# Substitutions in a minibinder against DPH5

The target is DPH5 from Onchocercidae.

Target sequence: MTCSEAAKQLLEIADRIAKDRMEPAYMPSTECVALARIGWNDQKIVFCSLKALCDVDMGPPLHSLIIPGDLHPMELDFLKSFPAS

Starting binder sequence: GKFRFILIFLSGENPDEVSEEQLKNQEAYLNLLEEKAKKSKDKRKKLYLYFEFLLIAAVVIQYKNLGKKIKKKIIKKQEKIKKEVIKIYKELQ

Here is the predicted structure of the unmutated complex.
């Protein structure tokens, strides 16, 4: 399962929770970090919304997805160095 | 913030998908990030190397086939590095 497939599944779950009048832990605008091929020459890191991640191709495995909690301004600056495009 | 994460492993989430070679390589990469950060004279660059360490370590410690001793070692390094990050951040203010 790829990062984009996981983002789609997460957003389907969040939509179901919201329709059941519950508050989901994340929404389409929630920022996330996608990672691929950690430690290899072609390592890729992308910081974007879950909605945007649905259309991002991270390439070959191994894929990982992180949904961060509250970010300190310096942490946010670091993550912004990995745009989707 | 404190780099609190909801972590989801996608490809290779099953322990059988993460090879021992990948585990060894990723642990070596964490060590390299730590060593580069210690050697860096630029405080902003040092901070970003530590942030990358913390990000990658959050993934690595979730692998189900990671040995308990190695996992505890990485977690101990995360806690030490979190303290260093706070110290460096205060110095940049």
């Amino acid at each position: 399962m790829t990062c984009s497939e996981a983002a789609k599944q997460l957003l389907e779950i969040a939509d179901r929770i919201a329709k059941d009048r519950m508050e989901p832990a994340y929404m389409p605008s929630t920022e996330c970090v996608a990672l691929a091929r950690i430690g290899w020459n072609d390592q890729k890191i992308v910081f974007c919304s879950l909605k945007a991640l649905c259309d991002v191709d991270m390439g070959p495995p191994l894929h990982s997805l992180i949904i961060p909690g509250d970010l300190h301004p310096m942490e946010l600056d670091f993550l912004k160095s990995f745009p989707a495009s | 913030g404190k780099f609190r994460f909801i972590l989801i492993f996608l490809s290779g989430e099953n322990p059988d998908e993460v090879s021992e070679e990948q585990l060894k390589n990723q642990e070596a990469y964490l060590n390299l990030l730590e060593e580069k950060a210690k050697k860096s004279k630029d405080k902003r660059k040092k901070l970003y190397l530590y942030f990358e360490f913390l990000l990658i370590a959050a993934v690595v410690i979730q692998y189900k086939n990671l040995g308990k001793k190695i996992k505890k070692k990485i977690i101990k390094k995360q806690e030490k590095i979190k303290k260093e990050v706070i110290k460096i951040y205060k110095e940049l203010q």

All structures and binding effects described here were computed, and none were measured.

## Step 1: N25R and F51Y

With N25R and F51Y, predicted binding improved. In the binder's first helix, Arg25 kept the hydrogen bond that Asn25 had made to the target's Gly39 backbone, and its longer side chain also lay against Gly39 and Trp40. In the second helix, Tyr51 met the target's Met74, Glu75 and Phe78, just as phenylalanine had. The added packing suggested a role for arginine, though neither substitution was tested alone. This variant became the reference, the design to beat.

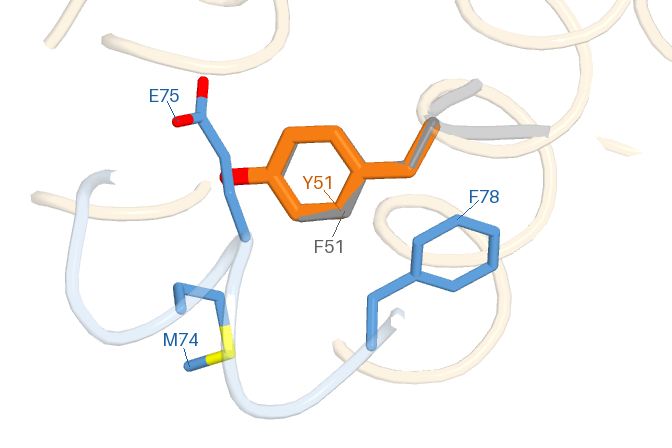
F51Y beside the target's Met74, Glu75 and Phe78, with the old side chain in gray, the new one in orange and target residues in blue. Throughout, dashed lines are the polar contacts of just the one model drawn; the description keeps to bonds found in a majority of the models.

## Step 2: Y29K

All told, the Y29K variant was predicted to bind about as well as the reference. Tyr29, in the binder's first helix, had rested on the target's Gly39 and Gln43 and hydrogen-bonded to the latter. Lysine touched only Gly39, so the link to Gln43 appeared dispensable here. The reference kept tyrosine.

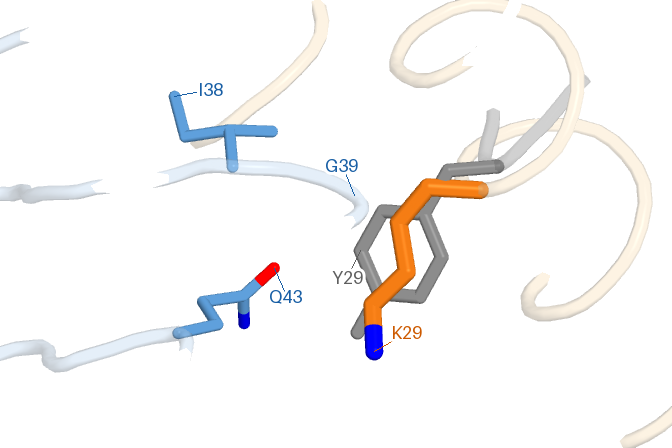
Y29K near the target's Ile38, Gly39 and Gln43.

## Step 3: S11L

The prediction for S11L was a gain in binding. Ser11, in the loop after the binder's strand, had only grazed the target. Leucine nestled against the target's Met1, Cys3, Ala6, His63 and Ser64, with backbone hydrogen bonds to Met1 and His63. Its greasy side chain probably anchored the strand in this partly nonpolar site, which the binder's Leu10 had occupied in the starting design. Farther away, the binder's Phe3 gained contact with the target's Leu79. S11L joined the reference.

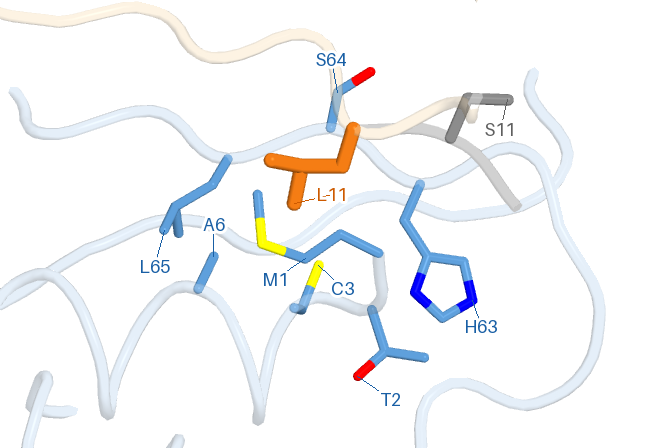
S11L among the target's Met1, Thr2, Cys3, Ala6, His63, Ser64 and Leu65.

## Step 4: L11M and E21L

Given L11M and E21L, the binder was expected to be an essentially unchanged partner. Met11 filled the same site as leucine, additionally reaching the target's Thr2 and Leu65 but losing the backbone bond to Met1. In the first helix, Leu21 leaned on the target's Trp40 as glutamate had. The extra reach brought no net benefit, and the reference stood.

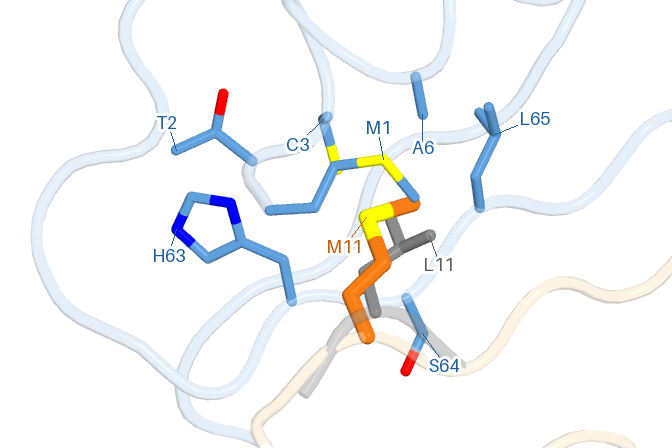
L11M with the target's Met1, Thr2, Cys3, Ala6, His63, Ser64 and Leu65.

## Step 5: R25Y

For R25Y, predicted affinity fell below the reference. Tyrosine still touched the target's Trp40 but gave up arginine's packing and hydrogen bond at Gly39. The binder's Glu21 and Gln22 also lost hold of Trp40. A rigid ring may have been unable to place a donor by this loop's backbone as flexible arginine could. Arg25 stayed.

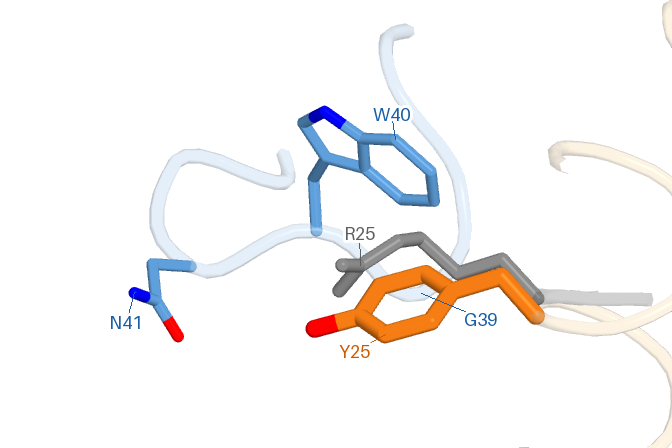
R25Y beside the target's Gly39, Trp40 and Asn41.

## Step 6: L7F, L10H, L11H and Q26I

With L7F, L10H, L11H and Q26I introduced, modelled affinity fell sharply. His11 left leucine's site and its backbone bonds, touching the target's Pro61 instead, while His10 settled on Leu62. In the binder's strand, Phe7 lacked leucine's backbone bond to the target's Ile67. Ile26 met the target's Ile38 as glutamine had. Disrupted strand pairing was a plausible cause, but no single substitution could be blamed, and none was kept.

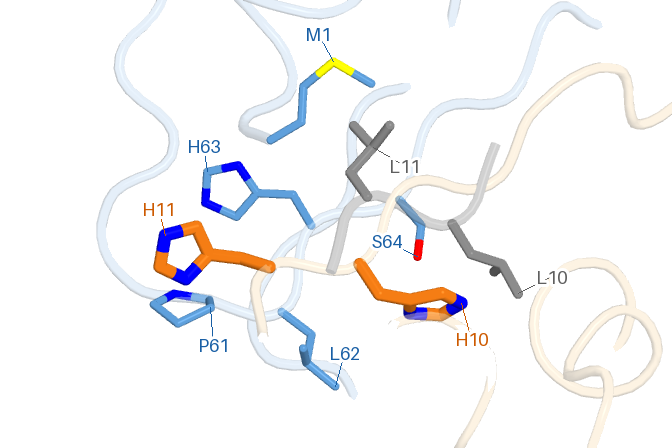
L11H and L10H near the target's Met1, Pro61, Leu62, His63 and Ser64, with the old binder laid onto the new pose.

## Step 7: K2L, F9Y, R25H and Y29F

Under K2L, F9Y, R25H and Y29F, predicted binding suffered. In the binder's opening loop, Leu2 traded lysine's hydrogen bond to the target's Glu75 backbone for packing on His72 and Glu75. Tyr9, in the strand, stayed on the target's Leu10 and Leu65 but left Ile67. His25 preserved arginine's contacts, while Phe29 had no hydroxyl to bond with Gln43. The binder's Phe3 also slipped off the target's Leu71 and Leu79. Several small losses may have added up, and the reference remained.

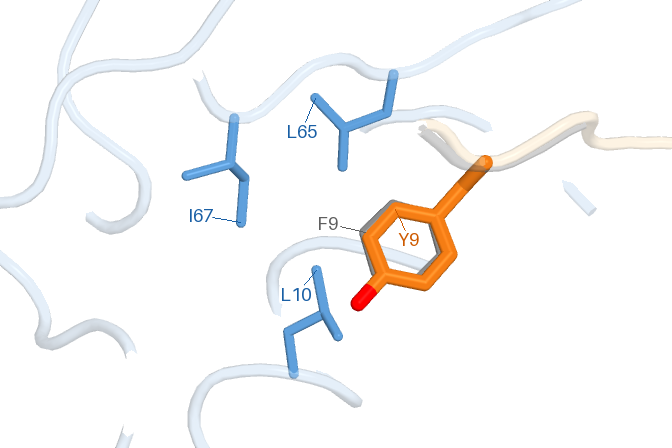
F9Y against the target's Leu10, Leu65 and Ile67.

## Step 8: F5M, I8Y, Y51F and L55A

Altogether, the variant with F5M, I8Y, Y51F and L55A was predicted to bind far more weakly. Leu55, in the binder's second helix, had sat on a hydrophobic patch formed by the target's Val33, Leu35, Ile45 and Ile66, which alanine scarcely reached. Met5 and Tyr8 also lost their predecessors' packing on Ile66, and Phe51 shifted from Met74 and Glu75 toward Leu79. Stripping so much cover from around Ile66 probably mattered, though the individual effects were not separated. The set was dropped.

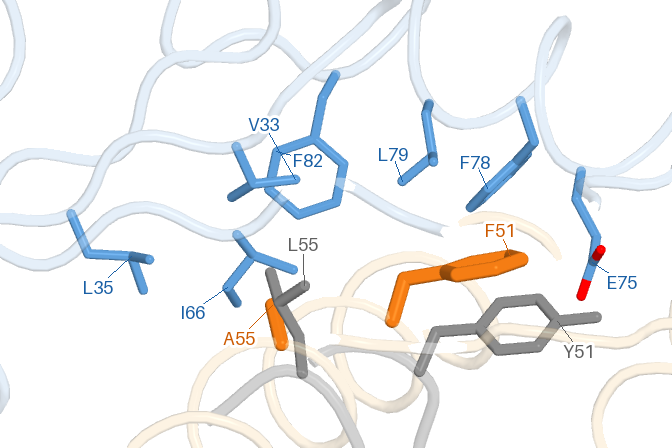
Y51F and L55A with the target's Val33, Leu35, Ile66, Glu75, Phe78, Leu79 and Phe82.

## Step 9: F9Y and L55F

The computed result for F9Y with L55F was a loss of binding. Tyr9 again left the target's Ile67 while keeping its backbone bond to Leu65. Phe55 abandoned leucine's patch for the target's Phe78 and Leu79, and the binder's Phe3 lost Leu71 and Phe78. The ring at position 55 may have been too bulky for the patch, although F9Y could have contributed. Neither was kept.

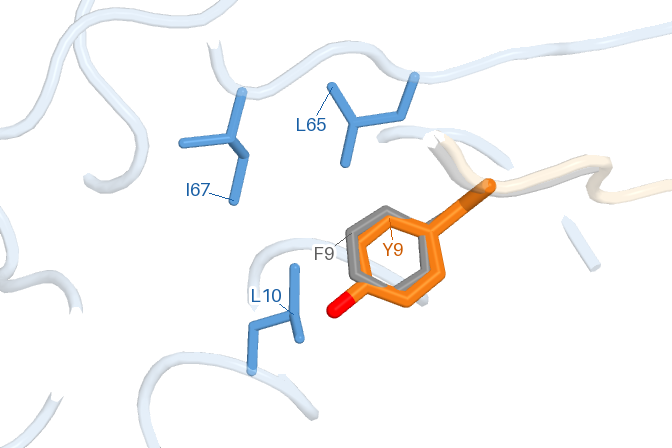
F9Y beside the target's Leu10, Leu65 and Ile67.

## Step 10: F9M and L11G

Carrying F9M and L11G, the binder was expected to be a looser partner. Met9 lost phenylalanine's packing and its backbone bond to the target's Leu65. Gly11, with no side chain to fill leucine's site, merely brushed Met1 and Pro61. At the other end of the strand, the binder's Lys2 and Phe3 let go of the target's Glu75, suggesting that the whole segment had shifted. The reference was unchanged.

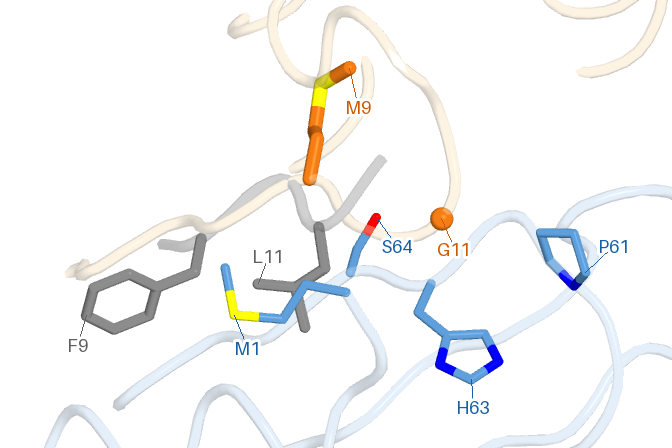
L11G and F9M near the target's Met1, Pro61, His63 and Ser64, with the old binder laid onto the new pose.

## Step 11: F3Y, R4E, Q26I and I56V

For the variant with F3Y, R4E, Q26I and I56V, predicted affinity declined. The binder's Phe3 had contacted the target's Leu71, Glu75, Phe78 and Leu79, whereas tyrosine kept only Glu75, perhaps because its hydroxyl suited the oily surroundings poorly. Glu4 lost arginine's backbone bond to Gly69. Ile26 still met the target's Ile38, but the shorter Val56 hardly did, and the binder's Arg25 lost its bond to Gly39. The cause could not be narrowed down, and the set was discarded.

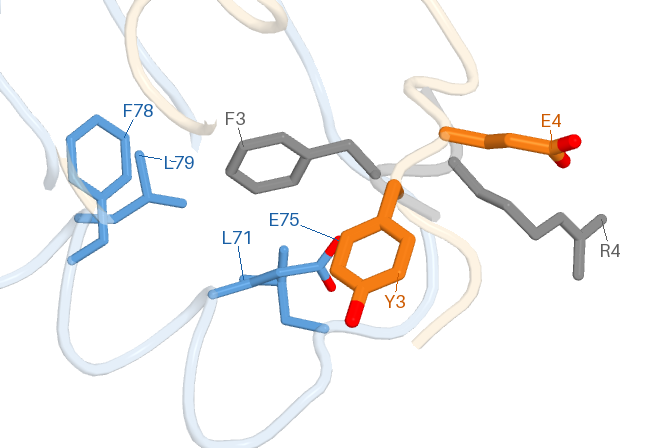
F3Y and R4E with the target's Leu71, Glu75, Phe78 and Leu79.

## Step 12: E21K and L47I

With E21K and L47I in place, modelled affinity held steady. Lys21 lay against the target's Trp40 as glutamate had, suggesting that this contact depended little on charge. In the second helix, Ile47 reproduced leucine's packing on the target's Met74. The reference stayed as it was.

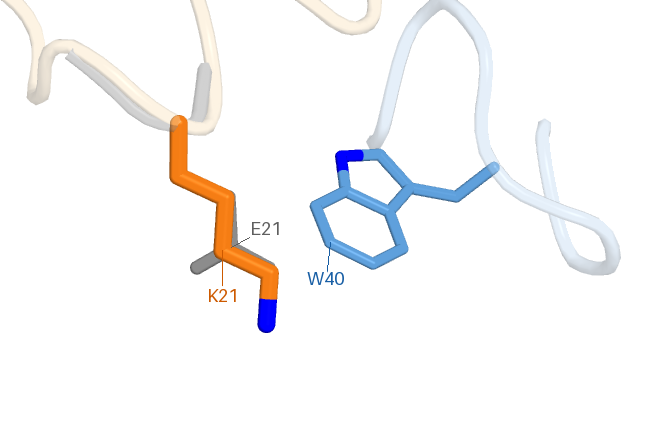
E21K next to the target's Trp40.

## Step 13: Y48Q and I56F

With Y48Q and I56F, both in the second helix, predicted binding weakened. Gln48 nearly lost the target's Phe78, on which tyrosine's ring had rested. Phe56 spread beyond isoleucine's contact with Ile38 to reach Leu35, Gln43 and Ile45, yet the binder's Phe3 lost Leu71 and Phe78. The broader contact at position 56 apparently did not offset the losses around Phe78, and neither substitution was retained.

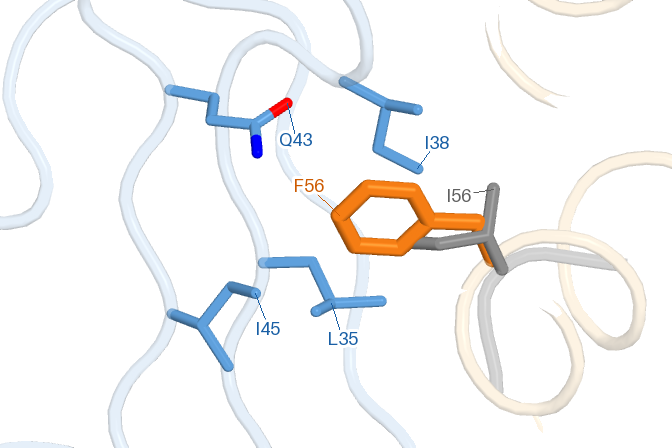
I56F among the target's Leu35, Ile38, Gln43 and Ile45.

## Step 14: L7K, F9I, Y48F and Y89Q

Overall, the variant with L7K, F9I, Y48F and Y89Q was predicted to bind more strongly. Lys7 and Ile9 kept the strand's backbone bonds to the target's Ile67 and Leu65, although Lys7 no longer touched Tyr26 and Ile9 left Leu10 and Ile67. Phe48 held the target's Phe78 and added Asp77. In the third helix, Gln89 kept tyrosine's contacts with His72 and Met74, and the binder's Leu92 newly reached Met74.

Isoleucine's preference for strands may have helped, but the contacts did not clearly explain the gain. All four substitutions entered the reference together.

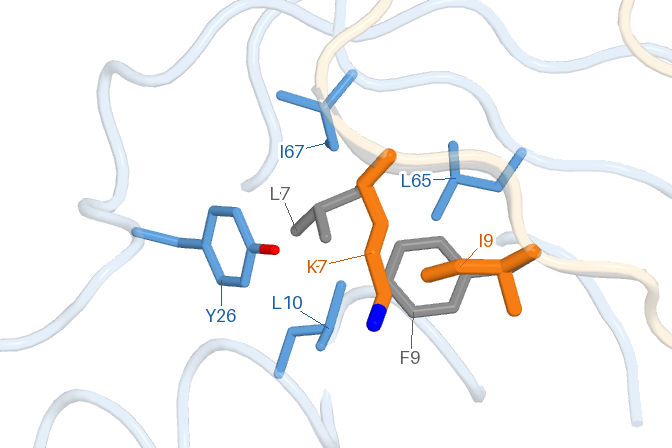
F9I and L7K beside the target's Leu10, Tyr26, Leu65 and Ile67.

## Step 15: R25Y and Y29H

The prediction for R25Y with Y29H was a large loss of binding. As in step 5, Tyr25 kept the target's Trp40 but lost Gly39. His29 touched Gly39 but not Gln43, and the binder's Glu52 also lost its hydrogen bond to Gln43. Tyr29 had been replaceable in step 2, so its link may have mattered more once Arg25 was gone, though Y29H was never tested alone. The reference stood.

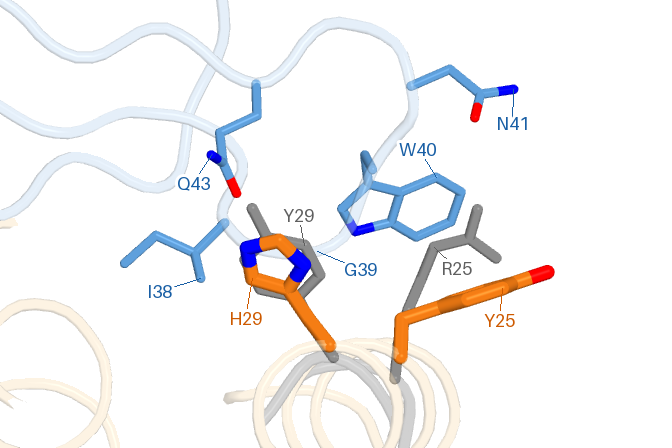
Y29H and R25Y along the target's Ile38, Gly39, Trp40, Asn41 and Gln43.

## Step 16: I8V and F53Y

With I8V and F53Y, the binder was expected to hold the target about as tightly as before. Val8, branched and strand-friendly like isoleucine, still packed on the target's Ile66. Position 53, in the second helix, made no lasting target contact with either ring. Neither substitution was adopted.

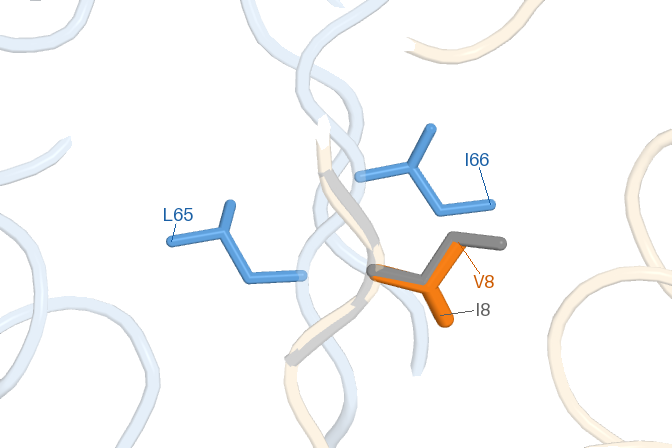
I8V beside the target's Leu65 and Ile66.

## The final design and what DPH5 wants

The best design came from step 14. It carried L7K, F9I, S11L, N25R, Y48F, F51Y and Y89Q, and was predicted to bind far better than the starting binder, with a confidently modelled interface.

Final sequence: GKFRFIKIILLGENPDEVSEEQLKRQEAYLNLLEEKAKKSKDKRKKLFLYYEFLLIAAVVIQYKNLGKKIKKKIIKKQEKIKKEVIKIQKELQ

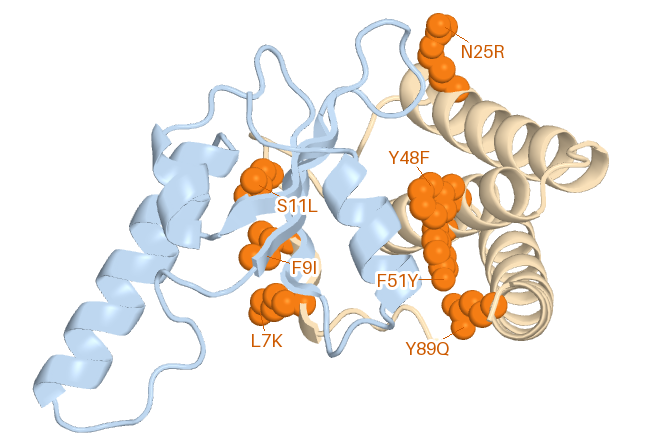
The final complex, with the target in pale blue, the binder in pale orange and side chains that differ from the start as orange spheres.

The predictions favored a binder strand paired with the target's Leu65 and Ile67 and anchored by leucine or methionine at binder position 11. On the binder, they also favored Phe5, isoleucine or valine at 8, and Leu55 around the target's Ile66, along with aromatic rings at 3, 48 and 51 around its Phe78. Arginine at binder position 25 suited the target's Gly39 and Trp40, supplying both packing and a hydrogen bond. Binder positions 21, 29, 47 and 53 tolerated some variation.

The clearest things to avoid were tyrosine at 25 and a return to serine at 11. Histidine or glycine at 11, alanine or phenylalanine at 55, tyrosine at 3 or 9, and glutamine at 48 were also disfavored by the predictions, though only in combination with other substitutions.